Engineer: The target is a cupin domain-containing protein from Candidatus Kryptonia, possibly one domain of it: MKLTRWDKSYKPDVEELKNILRSEGMTPYIWMDEPGTYYGNHSHAFDEVRWVVSGKMRYGVNNEEFVLGPGDRLDLPAGTIHWARVEGDEPVVYLCASK

The starting binder is a nanobody: DVQLVESGGGLVQAGGSLRVSCAASGRTSDLAAVGWFRQAPGKEREFVAAIPRPNDGTYYADSVKGRFTISRDSAKNTVYLQMNSLKPEDTAVYYCAANEIIYGRRMTRPEKYSYWGQGTQVTVSS

Modelled complex:
Amino acid sequence: MKLTRWDKSYKPDVEELKNILRSEGMTPYIWMDEPGTYYGNHSHAFDEVRWVVSGKMRYGVNNEEFVLGPGDRLDLPAGTIHWARVEGDEPVVYLCASK
Amino acid sequence: DVQLVESGGGLVQAGGSLRVSCAASGRTSDLAAVGWFRQAPGKEREFVAAIPRPNDGTYYADSVKGRFTISRDSAKNTVYLQMNSLKPEDTAVYYCAANEIIYGRRMTRPEKYSYWGQGTQVTVSS
Repeated sequence: MKLTRWDKSYKPDVEELKNILRSEGMTPYIWMDEPGTYYGNHSHAFDEVRWVVSGKMRYGVNNEEFVLGPGDRLDLPAGTIHWARVEGDEPVVYLCASK
Repeated sequence: DVQLVESGGGLVQAGGSLRVSCAASGRTSDLAAVGWFRQAPGKEREFVAAIPRPNDGTYYADSVKGRFTISRDSAKNTVYLQMNSLKPEDTAVYYCAANEIIYGRRMTRPEKYSYWGQGTQVTVSS
């Protein structure tokens, strides 16, 4: 897996992030989850990218936990077991993309 | 803009099967969530099934679980609803709906969908 933190001085713009993902050959989808939403351990048969636009999402991967905030990107190889939970009291908006 | 067209409705006897289709056209590159809703006479529109993205997770109303299967052919921009073991209470106009955002646990809410088809009638006789 690969975790890339947002290093810009401006807030992430959803259309900018979608265009970046498309230039990488992926098809992005916008998701929104409300506080309290939890996705238990699972995996996918494909590589995928999760890219937070607003709010925060906590991930557990390989017995490690970390929080993605606005602009933070997580690249998950096919077969990577992970769980995810909305962090805090605000909704999270994020992009899910794959090839 | 985006147009959704349902097809495949008709009259079927109880216990029978029917497959309805939803073809999307126009500016479809931004569509994400696709689902089926239905409305019987004198009732509110209710959620039936949703497929938030290709090859990932499907959602069903409790009343249709184990009988209905939603699937998606992204190459054809088409979503299908296979309806098996049909009951008279499944009689309704079936509507295809779509949206640019997937609202995780809220995709059962009709107000979360911006695009709607005209509906296709499914009638299940006793």

Where does it sit?

Analyst: On the target strand from Y29 to D33, with nearby loops and a helix bearing R22. CDR3 pairs with that strand, backbone to backbone, while CDR1 and CDR2 meet its aromatic side chains. All structures and effects on binding here are computed, not measured. Numbering is sequential along each chain, not by an antibody scheme, and residues are the binder's unless I call them the target's.

Engineer: Give a verdict on the first trial, Y103M: tighter, looser, or the same?

Analyst: Far looser, as predicted. Y103 lies against target M32, and with methionine there is no reliable bound pose. The flat ring probably offers support that a flexible chain cannot.

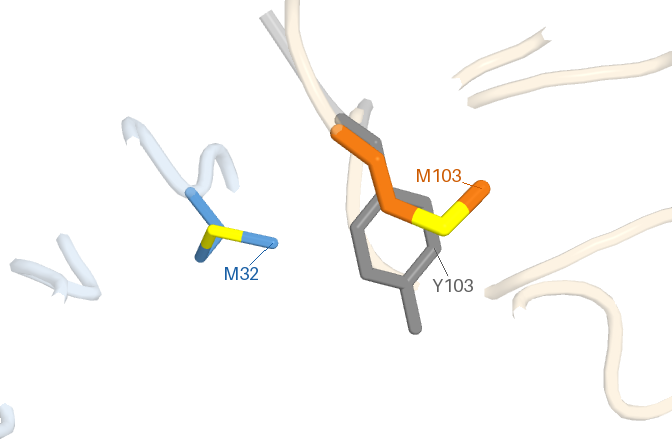
Y103M beside target M32, with the old side chain gray, the new one orange and the target blue. The close-ups each come from a single predicted structure, whose polar contacts are dashed; the text follows the consensus of the predictions, so the two can differ.

Engineer: With L31V and Y103R, is binding tightened or loosened?

Analyst: Greatly loosened, by the look of the prediction. L31 only grazes target Y29, Y103 covers target M32, and the variant has no convincing placement. Losing the ring again is the likelier cause, though L31V may contribute.

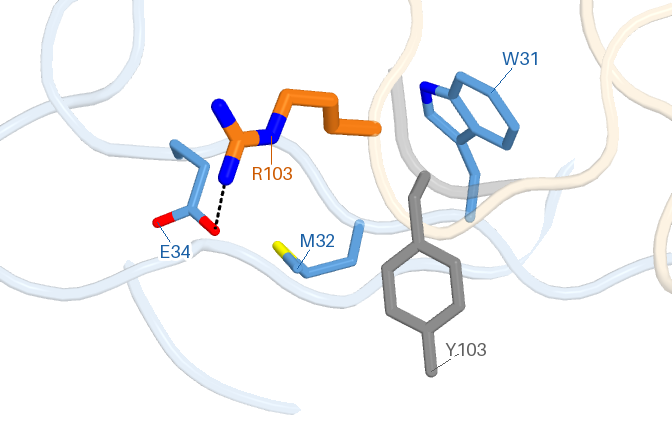
Y103R with target W31, M32 and E34.

Engineer: True or false: a variant with D30G, G104N and R105N binds about as well as the parent, our best design so far.

Analyst: False; it is predicted to bind far worse. In the parent, D30 forms a salt bridge with target R22, G104 pairs with the backbone of target M32, and R105 hydrogen-bonds to the backbone of target Y38. The variant finds no dependable pose, and the mutations' effects cannot be separated here.

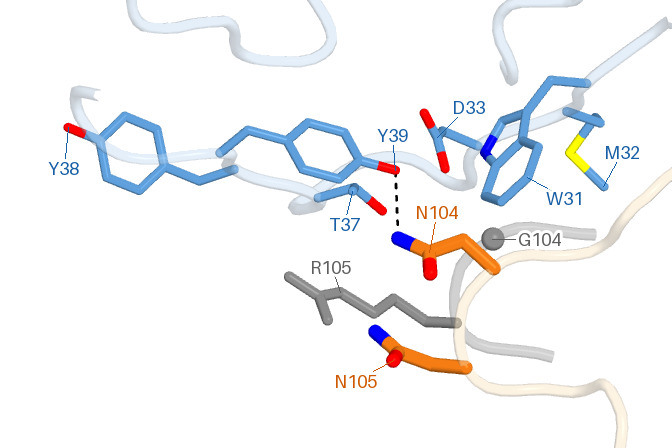
G104N and R105N with target W31 to D33 and T37 to Y39.

Engineer: Weaker or stronger with R105N alone?

Analyst: Neither, in the prediction. A hydrogen bond to target T37 replaces the one to target Y38. That points to D30G or G104N, or their combination, in the previous loss.

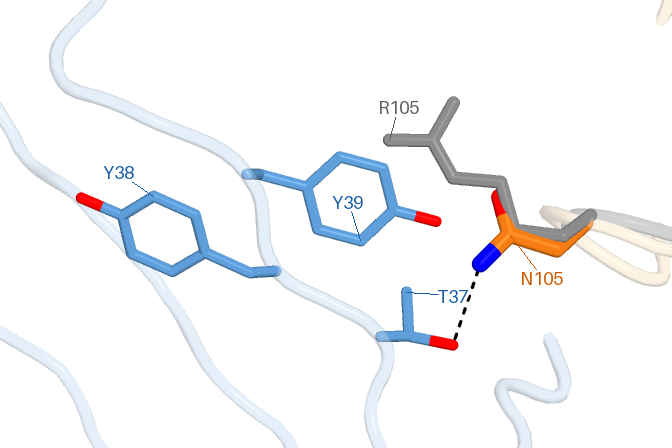
R105N with target T37, Y38 and Y39.

Engineer: What is the verdict on P52I?

Analyst: Predicted binding is far tighter, and this becomes the parent. Both residues contact target W31, but now R53 hydrogen-bonds to target Y29 and makes a backbone hydrogen bond with target W31, while P54 reaches target C96. Replacing the rigid proline may let CDR2 settle while keeping a hydrophobic partner for the tryptophan.

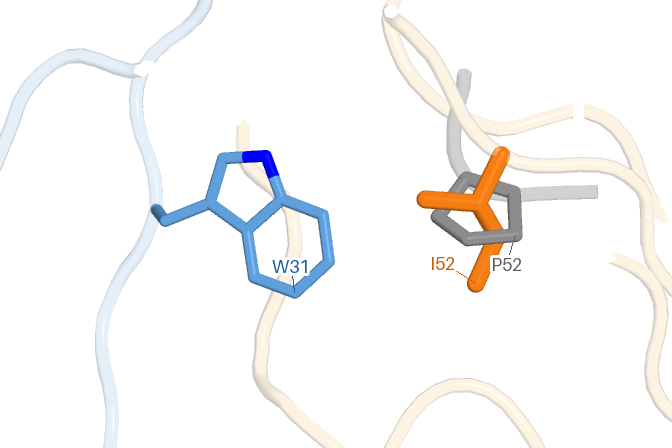
P52I beside target W31.

Engineer: Does I102V tighten or loosen binding?

Analyst: It tightens it, as modelled, and is carried forward. Valine keeps the backbone bonds to target I30 and M32 and the contact with target W31, while N55 gains a hydrogen bond to target S98. The smaller branched side chain may fit more easily while still favoring a strand shape.

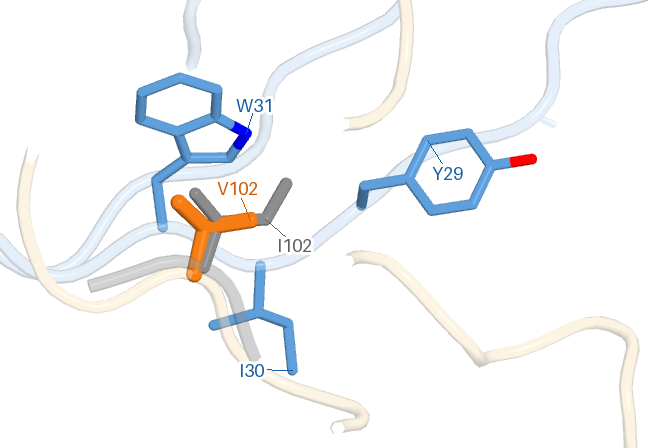
I102V with target Y29, I30 and W31.

Engineer: The D56G variant and the parent bind about equally. True or false?

Analyst: True, by prediction, so the parent stays. Neither residue has a lasting target contact. R53 lets go of target Y29 and W31, while I52 and N55 pick up target Y29 and P54 meets target T27, perhaps an even trade.

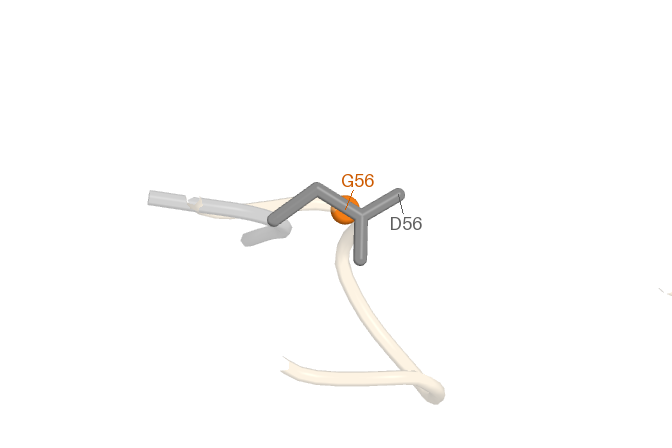
D56G, with no target residue close enough to draw.

Engineer: Weaker or stronger with D30E, I52V and R53W?

Analyst: Weaker, as computed. E30 keeps the parent's salt bridges to target K18 and R22, and V52 touches target Y29 as well as W31. W53 loses arginine's hold on those two aromatics, and N55 trades bonds to target H44 and E48 for one to target Y29. R53 lost its contacts harmlessly with D56G, so the cause is unclear.

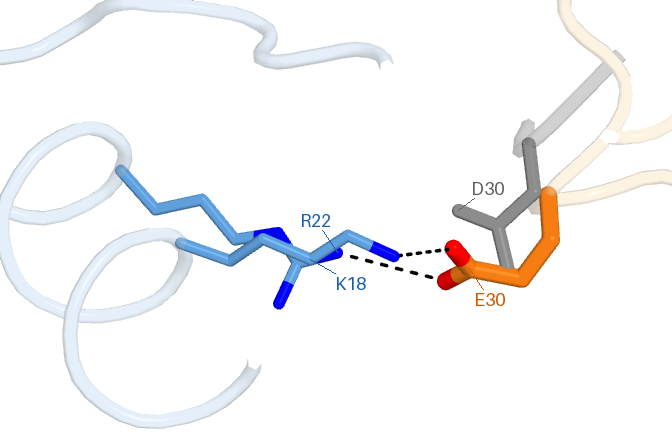
D30E with target K18 and R22.

Engineer: Tighter, looser, or the same with R106L?

Analyst: The same predicted binding. R106 has no persistent contact in this parent, and leucine rests against target E34. A nonpolar group probably gains little beside a charged one.

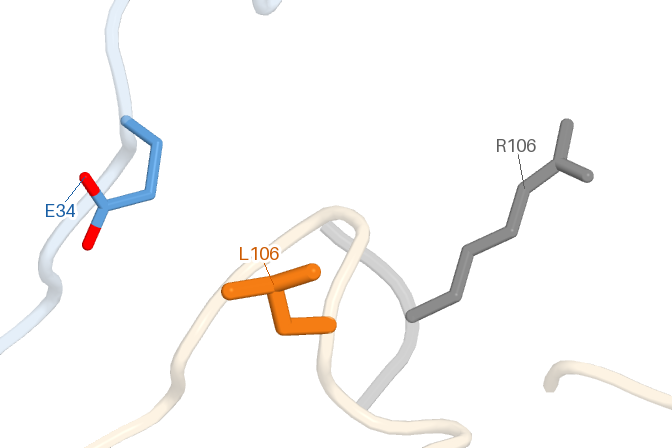
R106L beside target E34, with the old binder laid onto the new pose.

Engineer: With T108N, is binding tightened or loosened?

Analyst: Seemingly neither, going by the prediction. Neither small polar side chain engages the target, and the parent stays.

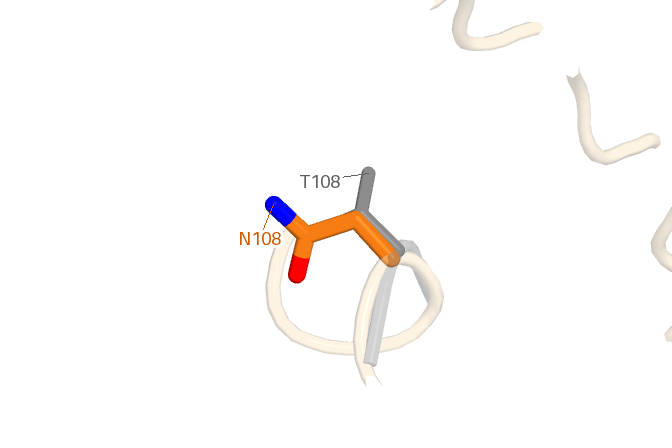
T108N, with no target residue near enough to show.

Engineer: Claim: L31Y, I101Y and V102M together leave binding about equal.

Analyst: False; predicted binding is far worse, with no trustworthy pose. In the parent, L31 brushes target Y29, I101 meets target I30, and V102 lies against target W31. Bulkier side chains may pry the paired strands apart, but no single mutation can be blamed.

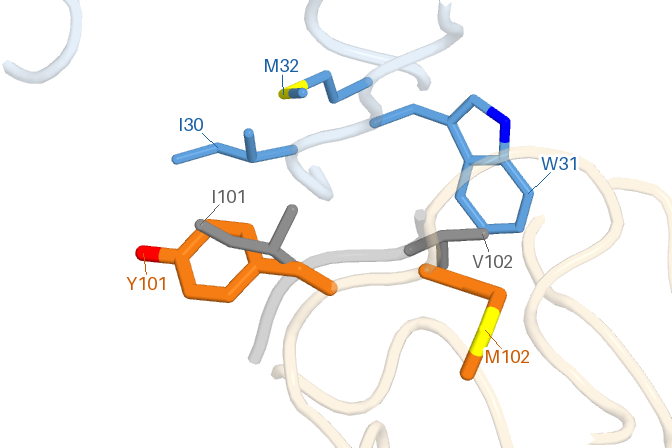
V102M and I101Y with target I30, W31 and M32.

Engineer: Weaker or stronger with A33I, R53V and T108N?

Analyst: Stronger, as predicted, and all three enter the parent. None of the new side chains holds a target contact, and R53's bonds to target Y29 and W31 disappear. I52 gains target Y29, P54 moves from target C96 to T27, and N55 moves from target H44 and E48 to Y29. Similar shifts appeared earlier without benefit, so the contacts do not explain the gain. T108N was neutral alone, which suggests A33I, R53V or both matter.

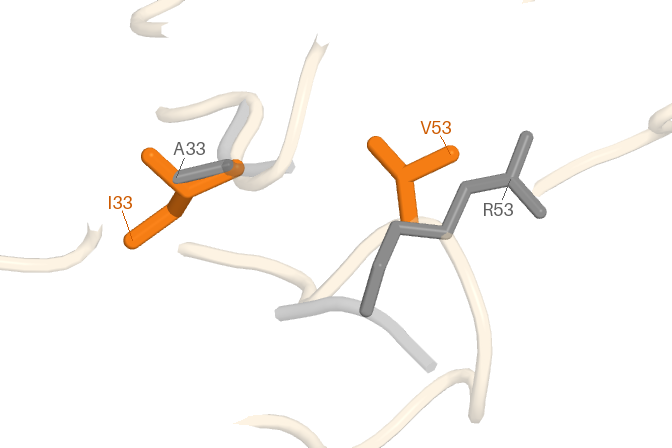
R53V and A33I, with the old binder laid onto the new pose and no target residue close enough to draw.

Engineer: Your verdict on I101L?

Analyst: Looser, in the prediction. Leucine keeps the contact with target I30 and even adds target M32. Isoleucine branches nearer the backbone, which may support the strand shape better and outweigh an extra contact.

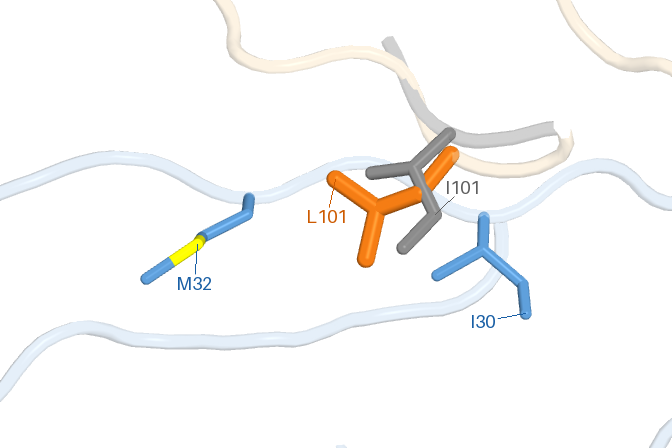
I101L with target I30 and M32.

Engineer: Is binding tightened or loosened by R105L?

Analyst: Apparently neither, as modelled. Leucine gives up the hydrogen bond to the backbone of target Y38, stays against target Y39 and adds target T37. Nonpolar contact seems able to stand in for that bond.

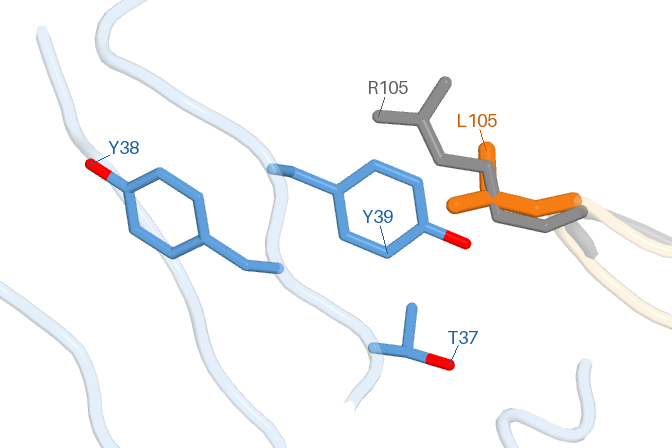
R105L with target T37, Y38 and Y39.

Engineer: True or false: N55D with D56G binds about as well as the parent.

Analyst: False; it is predicted to bind better, and both are kept. D55 retains the hydrogen bond to target Y29 and now also nestles against it, while position 56 still makes no stable contact. Aspartate is a good acceptor for a tyrosine hydroxyl, and glycine may ease the turn. D56G was neutral in an earlier parent, but N55D is not tested alone.

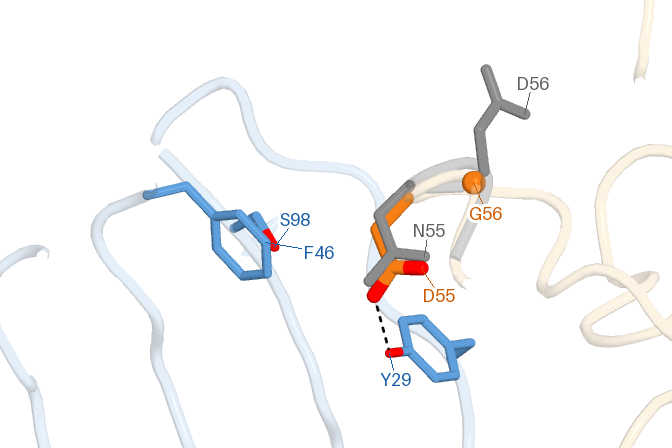
N55D and D56G with target Y29, F46 and S98.

Engineer: Weaker or stronger with P54G and V102G?

Analyst: Far weaker, by prediction. P54 sits against target T27 and Y29, whereas G54 only skims target Y29 and S98. G102 keeps the backbone bonds but loses valine's contacts with target Y29 and W31, and R105 slips off target Y38 and Y39. The glycines probably cost both hydrophobic surface and rigidity, in unknown shares.

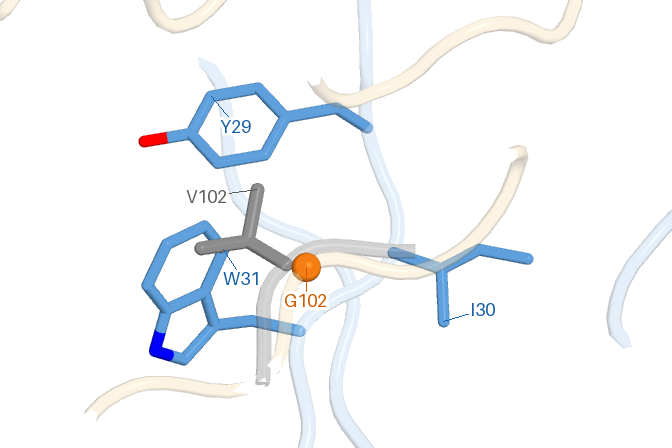
V102G with target Y29, I30 and W31.

Engineer: And the verdict on R105L in the current parent?

Analyst: The same predicted binding, so arginine stays. Leucine again exchanges the bond to target Y38 for contact with target T37, keeping target Y39.

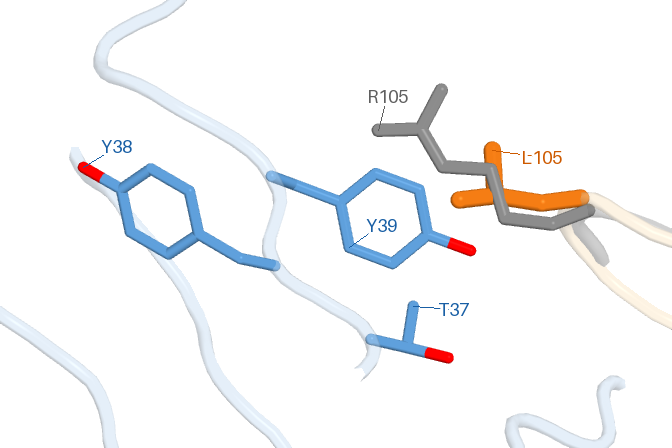
R105L beside target T37, Y38 and Y39.

Engineer: Which design is best overall?

Analyst: The one carrying A33I, P52I, R53V, N55D, D56G, I102V and T108N. It is predicted to bind far better than the start, with a confidently modelled interface: DVQLVESGGGLVQAGGSLRVSCAASGRTSDLAIVGWFRQAPGKEREFVAAIIVPDGGTYYADSVKGRFTISRDSAKNTVYLQMNSLKPEDTAVYYCAANEIVYGRRMNRPEKYSYWGQGTQVTVSS

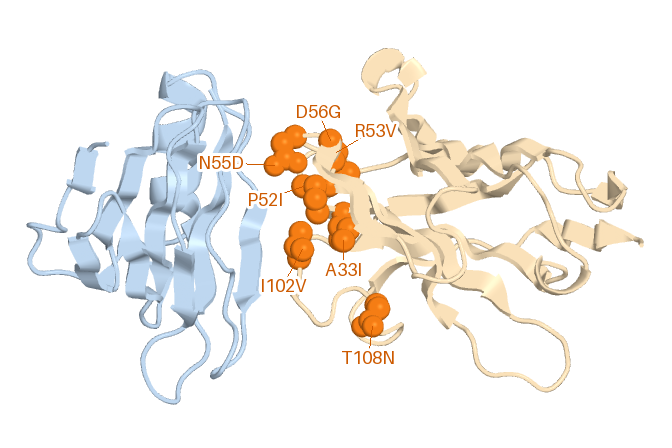
The final complex, with the target pale blue, the binder pale orange and side chains that differ from the start as orange spheres.

Engineer: What does this target want from a binder?

Analyst: The predictions favor a CDR3 that pairs with target I30 and M32 through the backbone of V102 and G104. Around that pairing they favor compact, beta-branched side chains, I101 and V102, and the ring of Y103 on target M32. In CDR2 they favor hydrophobic I52 against target Y29 and W31, with P54 and the acceptor D55 also on target Y29, alongside G56. An acidic residue at 30 pairs with target R22, though its contribution is never isolated. Positions 105, 106 and 108 tolerate the substitutions tried, and 53 need not touch the target.

The predictions argue against proline at 52, leucine at 101 and losing the ring at 103. From combined mutations only, they also suggest avoiding extra bulk at 101 and 102, glycine at 54 and 102, and replacing G104.